Student: The target is a zinc finger CGNR domain-containing protein, and the site is a mostly helical surface where acidic and basic side chains lie among hydrophobic ones. How does a nanobody cover the greasy parts without stranding a charge away from water?

The target sequence is: MHLNPYGEDAVKLAADLANRRPADACELTDRCRAAGLVVEGPATPEDLERTGEVLDAWEKVVDTTDEHERAELVNRMLAAAAAYPRMTNHVGTGWHLHYRDAGQPLGGVLFSLIAVGTALHLAGRGVHRLRRCAVTECTTIFADTSRTGRQRYCSPRCANRDAVRRHRARVA

The starting nanobody is: QLQLVESGGGLVQAGGSMRLSCAASGTDSVFYMGWHRQAPGKQRELVAKILFGITFYDDSVKGRFTISRDNTKNTVYLQMNSLKVEDTAVYYCAARTMRNVGETYWGQGTQVTVSS

Tutor: That depends on which side chains face each other. Every structure and binding effect we discuss is inferred by computation, and none is measured.

Student: The first trial makes F31H, L51I and I54Q in the binder. F31 in CDR1 touches target R50. In CDR2, L51 meets target E53, and I54 lies against target A57, K60, L73 and M77.

Tutor: The result is a large predicted loss of affinity, with no reliable binding geometry. Polar glutamine may suit the largely hydrophobic surroundings of I54 poorly, but the three substitutions cannot be separated.

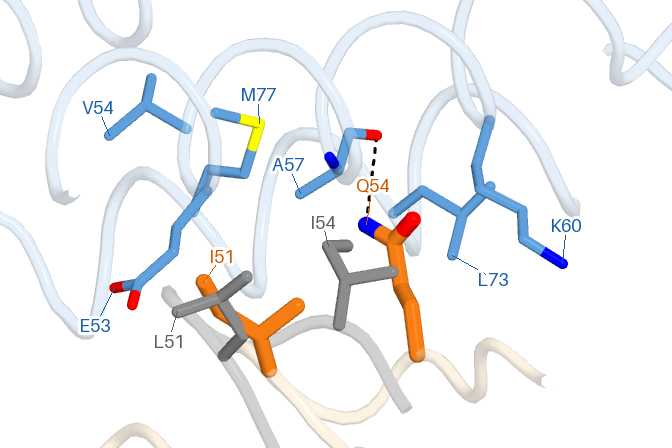
Binder I54Q and L51I near target E53, A57, K60, L73 and M77, with old side chains gray, new ones orange and target residues blue. The close-ups each come from a single predicted structure, whose polar contacts are dashed; the description keeps to bonds found in a majority of the models.

Student: What about L51I with R96G and T97V in CDR3? Binder R96 forms salt bridges with target E49 and E53, while T97 has no consistent contact.

Tutor: This is expected to reduce affinity sharply, and the binder cannot be placed with confidence. Glycine offers the two glutamates no positive charge, which is one plausible cause.

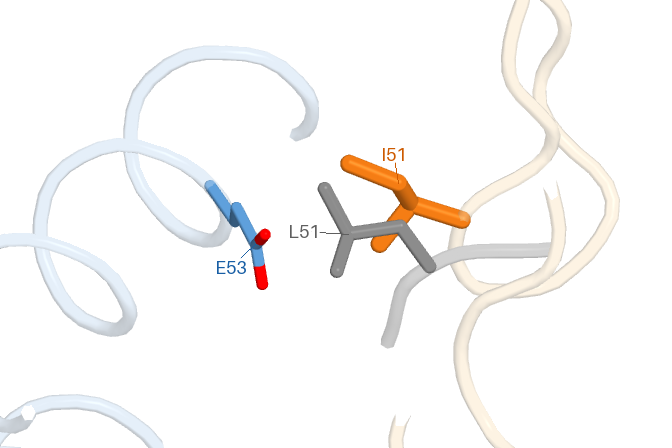
Binder L51I beside target E53.

Student: Next come F31W, F52W and R96Q. Binder F52, in CDR2, rests against target R50, E53, V54 and F111.

Tutor: A large loss is predicted, without a dependable pose. The tryptophans may be too bulky, and neutral glutamine cannot form arginine's salt bridges.

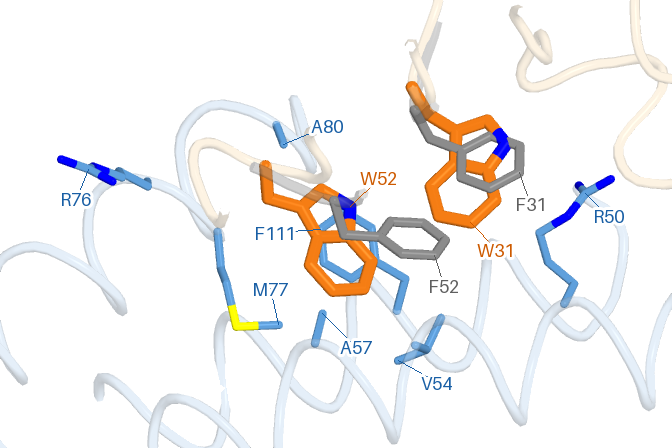
Binder F52W and F31W, overlaid on the earlier pose, near target R50, V54 and F111.

Student: And L51V, R96Y and V101P? Binder L51 and R96 share target E53, and V101 in CDR3 touches target E46 and P105.

Tutor: Predicted affinity falls steeply, and the placement is uncertain. Tyrosine removes the positive charge, while proline restricts the loop's backbone; either could matter.

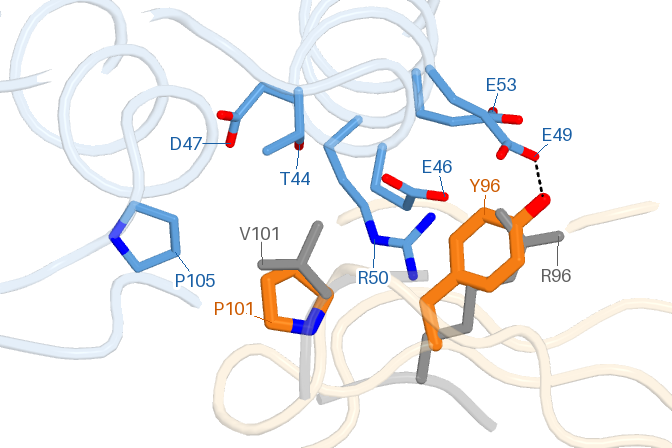
Binder V101P and R96Y near target E46, E49, E53 and P105.

Student: What does F56L do alone? Binder F56, in CDR2, lies across target D56, A57 and K60.

Tutor: It brings a large predicted loss, with no trustworthy contacts to inspect. Leucine is smaller, so I infer that this particular design depends on the packing that the ring supplies.

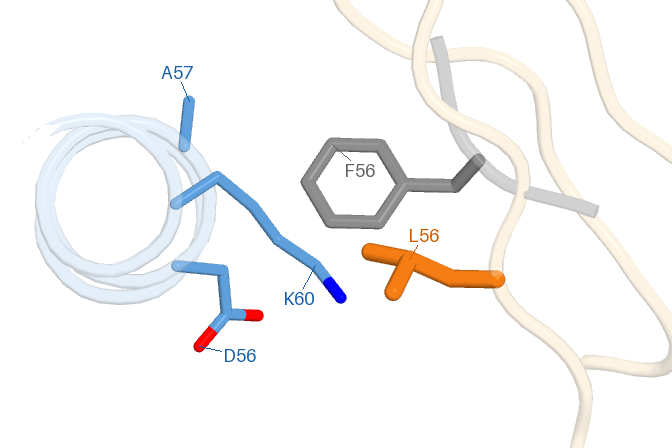
Binder F56L beside target D56, A57 and K60.

Student: Then F56S, R96E and V101I alter that same ring, the salt-bridging arginine and the valine beside target P105.

Tutor: Together they are expected to reduce affinity greatly, and no clear pose emerges. Glutamate would face the acidic target E49 and E53, so repulsion may add to the packing given up with serine.

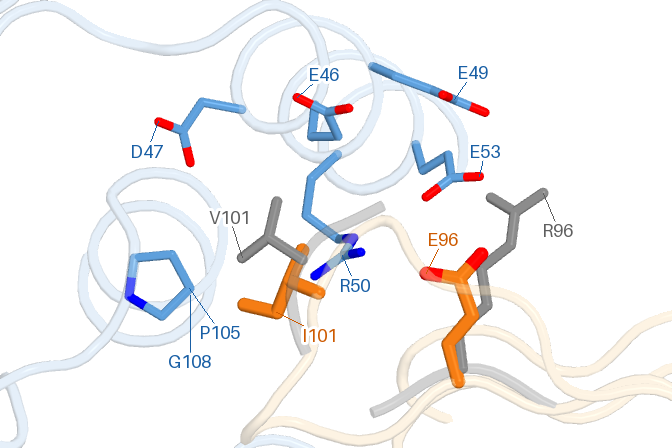
Binder V101I and R96E, overlaid on the earlier pose, near target E46, E49, E53 and P105.

Student: F52Y only adds a hydroxyl to the binder ring that meets target R50, E53, V54 and F111. What follows?

Tutor: Predicted affinity is essentially unchanged, so the start remains the running best. Tyrosine keeps target E53, V54 and F111 but leaves R50, and binder V101 loses target P105. The site appears to tolerate the hydroxyl.

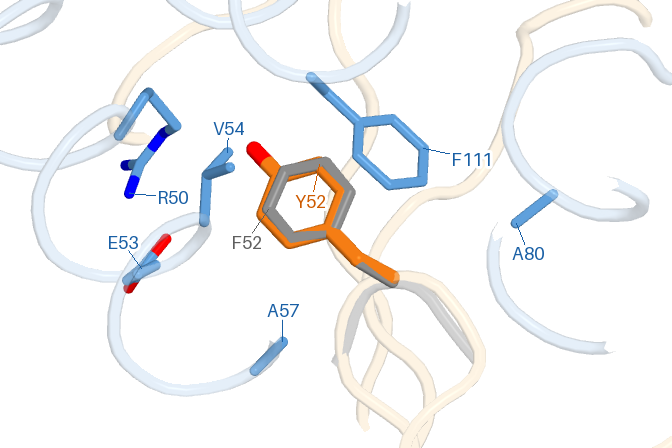
Binder F52Y among target R50, E53, V54 and F111.

Student: How about L51F, M98Y and G102R? Binder L51 meets target E53; in CDR3, M98 touches target G108 and G102 grazes target E46 and R50.

Tutor: The predicted loss is large, and the binding geometry is unresolved. All three residues grow, so crowding is possible, though no contacts confirm it.

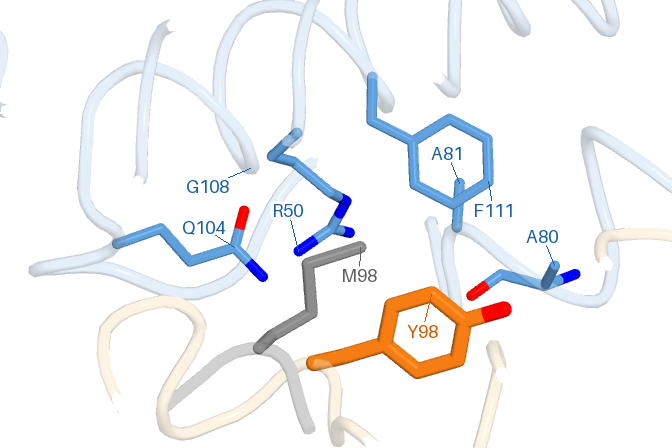
Binder M98Y near target R50, A80, G108 and F111.

Student: Now F31W, F52H and N100Y. Both binder phenylalanines touch target R50, and N100 in CDR3 has no regular partner.

Tutor: This is expected to reduce affinity markedly, leaving no convincing pose. Histidine is smaller and more polar than phenylalanine and may cover target V54 and F111 poorly, although its effect is not isolated.

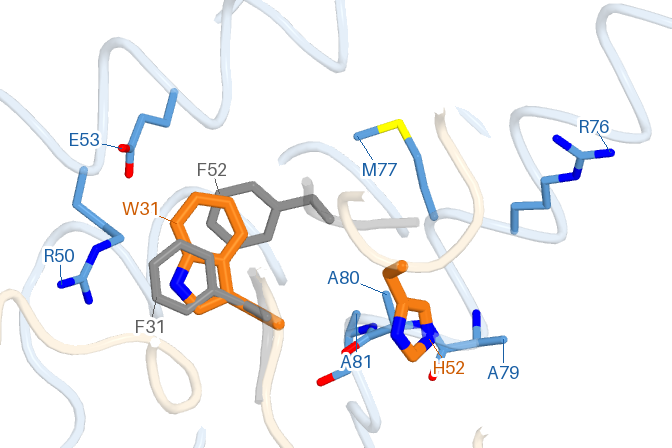
Binder F52H and F31W, overlaid on the earlier pose, near target R50, E53 and M77.

Student: F31Y, F52R and M98V replace those same rings and the methionine beside target G108. How does that fare?

Tutor: Again there is a large predicted loss and no reliable placement. Burying arginine's charge against hydrophobic residues could be costly, and the other substitutions may contribute.

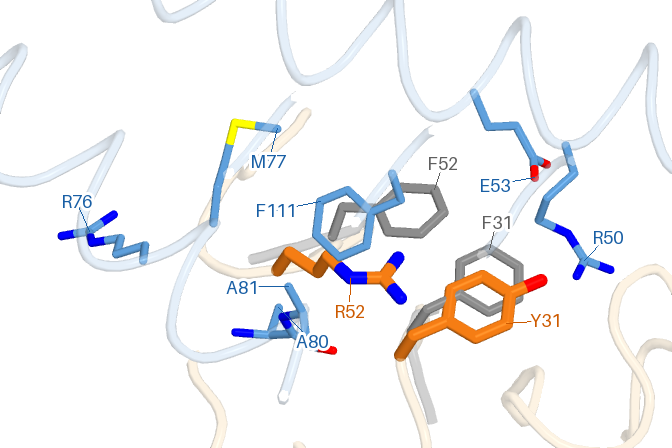
Binder F52R and F31Y, overlaid on the earlier pose, near target R50, E53 and F111.

Student: Next, F52Y returns with T55E and V101S. Binder T55, in CDR2, has a backbone hydrogen bond to target K60, and V101 touches target E46 and P105.

Tutor: This is expected to enhance affinity, and it becomes the running best. E55 trades the hydrogen bond for a salt bridge with target R76. Y52 contacts target E53, V54 and F111, and S101 keeps only target E46. Since F52Y alone changes little, the new charge pair is a likely contributor, but it cannot be separated from V101S.

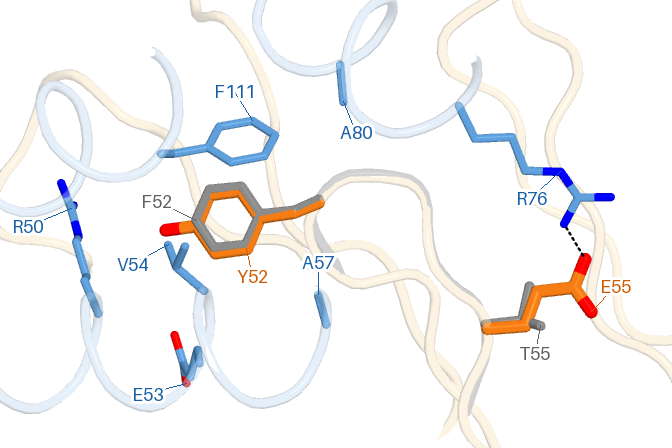
Binder F52Y and T55E near target E53, V54, R76 and F111.

Student: On that design come L51V, R96K and N100R. Binder L51 touches target E53, R96 pairs with target E49 and E53, and N100 has no lasting contact.

Tutor: That gives a predicted gain, and all three carry forward. K96 preserves both salt bridges, V51 brushes target E53 and A57, and R100 just reaches target R50 and P105. Binder Y32 now meets target E53 as Y52 leaves it. Unlike the earlier replacements for R96, lysine stays positive, which suggests that the charge matters. Which substitution supplies the gain is unclear.

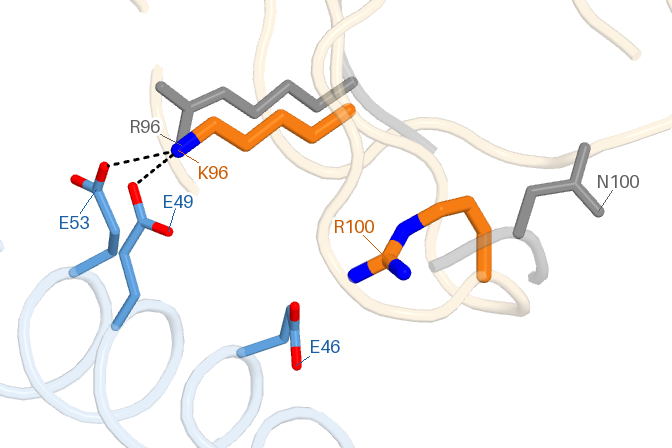
Binder R96K and N100R with target E46, E49 and E53.

Student: What of F31I, V51I and Y52H? Binder F31 lies against target R50, V51 skims target E53 and A57, and Y52 covers target V54 and F111.

Tutor: Affinity is predicted to drop far below that of the running best, with no settled pose. Both trials with histidine at binder position 52 fare badly, consistent with a need for a larger, less polar ring, but both also replace F31.

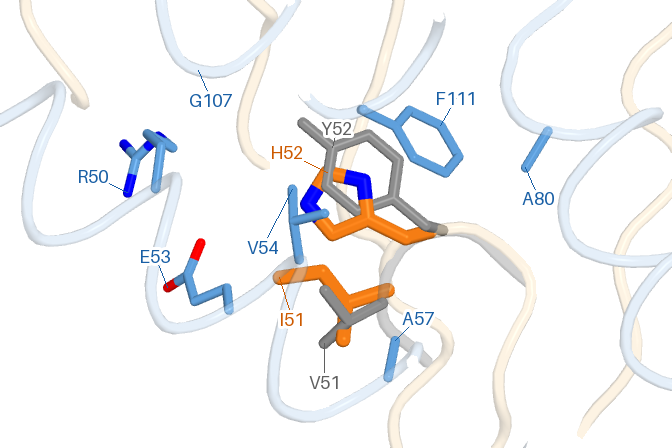
Binder Y52H and V51I near target E53, V54, A57 and F111.

Student: Y52F and R100N restore starting residues, alongside M98Y. Binder Y52 covers target V54 and F111, M98 now has a backbone hydrogen bond to target R50, and R100 grazes target R50 and P105.

Tutor: It is a large predicted loss. Yet F52 adds target R50 and E53, Y98 keeps its hydrogen bond and adds one to the backbone of target A80, and N100 rests on target P105. Binder R99 also gains a backbone hydrogen bond to target R50. These contacts do not explain the loss.

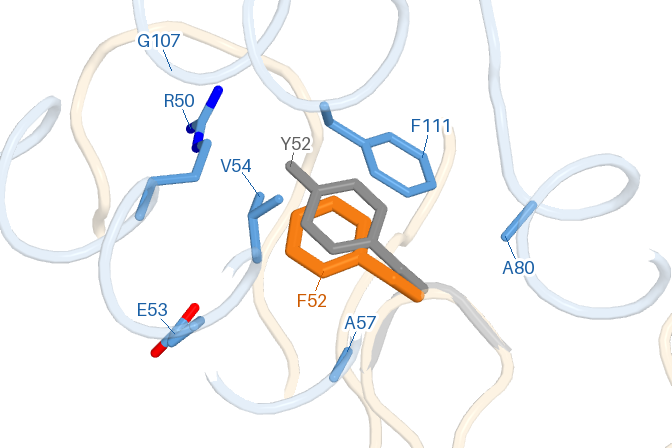
Binder Y52F among target R50, E53, V54 and F111.

Student: And Y52M alone, replacing the ring over target V54 and F111?

Tutor: It is expected to reduce affinity. Methionine keeps both contacts and adds target A57 and M77, while binder M98 gains target F111. A flexible chain reaches more neighbours, but the rigid aromatic ring may fit better and give up less freedom on binding.

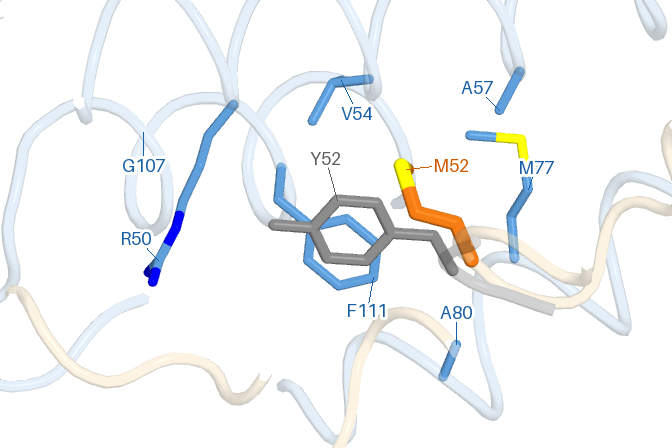
Binder Y52M among target V54, A57, M77 and F111.

Student: Then Y52W, K96Y and S101H change that ring, the lysine paired with target E49 and E53, and a serine lightly touching target E46.

Tutor: A steep loss is predicted, and the pose is unreliable. Tyrosine cannot form the salt bridges, and tryptophan may be oversized, though it only ever appears alongside removal of that positive charge.

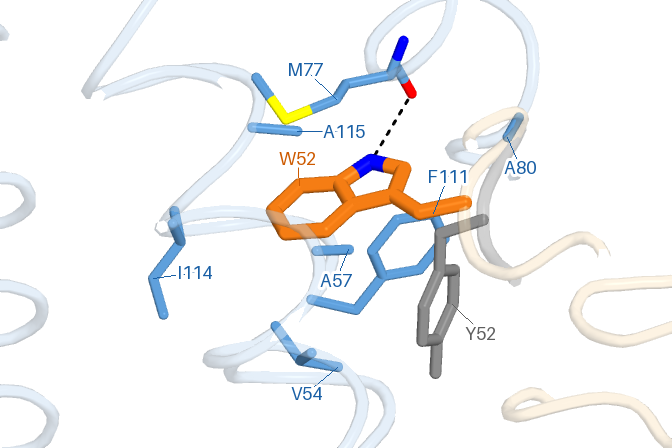
Binder Y52W near target V54, M77, A80 and F111.

Student: F56L now appears on the running best, where binder F56 still touches target D56, A57 and K60. What happens?

Tutor: Here it is expected to enhance affinity, and it is kept. L56 holds target D56 and K60 but releases A57. Binder V51 settles against target A57, binder K49 gains a salt bridge with target D56, and R100 rests on target P105. The smaller side chain may let the remodelled interface seat differently. The same substitution gives a large predicted loss in the starting design, so its value depends on the rest of the binder.

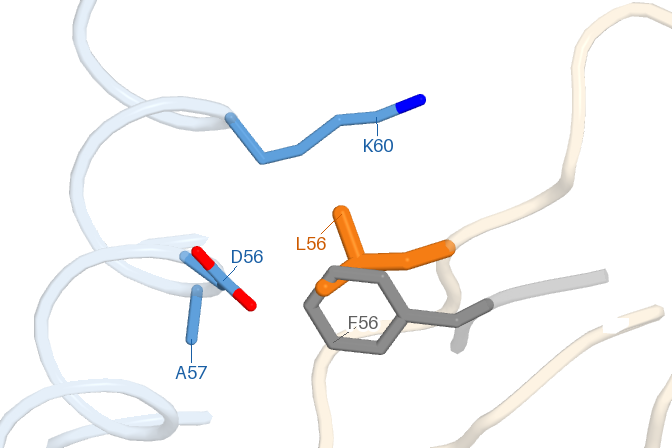
Binder F56L with target D56, A57 and K60.

Student: What about Y32D, E55F and R100M? Binder Y32, in CDR1, touches target E53, E55 pairs with target R76, and R100 meets target P105.

Tutor: They bring a large predicted loss, with no dependable geometry. Aspartate would put a negative charge near target E53, and phenylalanine cannot form the salt bridge to R76. Either could contribute, as could R100M.

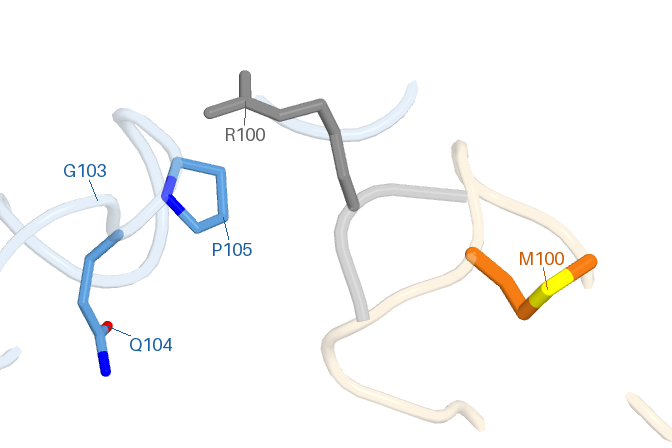
Binder R100M, overlaid on the earlier pose, near target G103, Q104 and P105.

Student: Which design is best overall?

Tutor: The one carrying L51V, F52Y, T55E, F56L, R96K, N100R and V101S. It shows a large predicted gain over the start, and its interface is modelled with confidence.

Its sequence is: QLQLVESGGGLVQAGGSMRLSCAASGTDSVFYMGWHRQAPGKQRELVAKIVYGIELYDDSVKGRFTISRDNTKNTVYLQMNSLKVEDTAVYYCAAKTMRRSGETYWGQGTQVTVSS

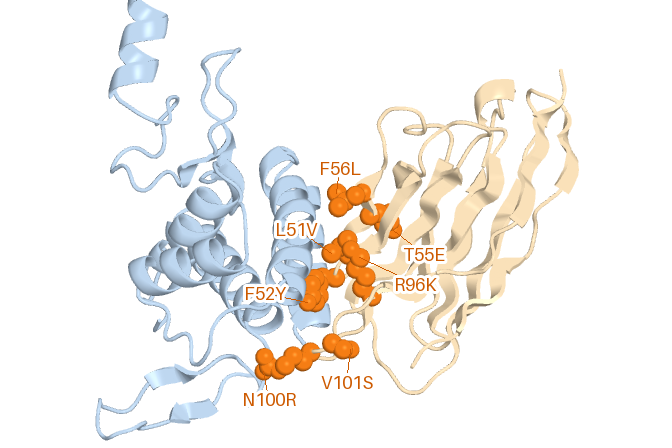
The whole final complex, with the target pale blue, the binder pale orange and side chains that differ from the start as orange spheres.

Student: So what does this target want from a binder?

Tutor: The predictions favor hydrophobic packing flanked by matched charges. Binder position 52 suits tyrosine, or phenylalanine in the starting design, against target V54 and F111, while aliphatic I54 covers target A57, L73 and M77. The binder's aromatic F31 lies against target R50 and E53, and Y32 also meets E53.

For the charges, they favor a positive residue at binder position 96 facing target E49 and E53, binder K49 facing target E53 and D56, and glutamate at binder position 55 facing target R76. Binder V51 and L56 supply compact packing, though leucine is favored only in the remodelled interface. M98 has a backbone hydrogen bond to target R50, and R100 touches target P105.

The predictions disfavor methionine at binder position 52. They also disfavor designs that remove the positive charge at 96, replace F31 or M98, make 54 polar, or put histidine, arginine or tryptophan at 52, although these warnings come from combined substitutions and are less certain for any single position.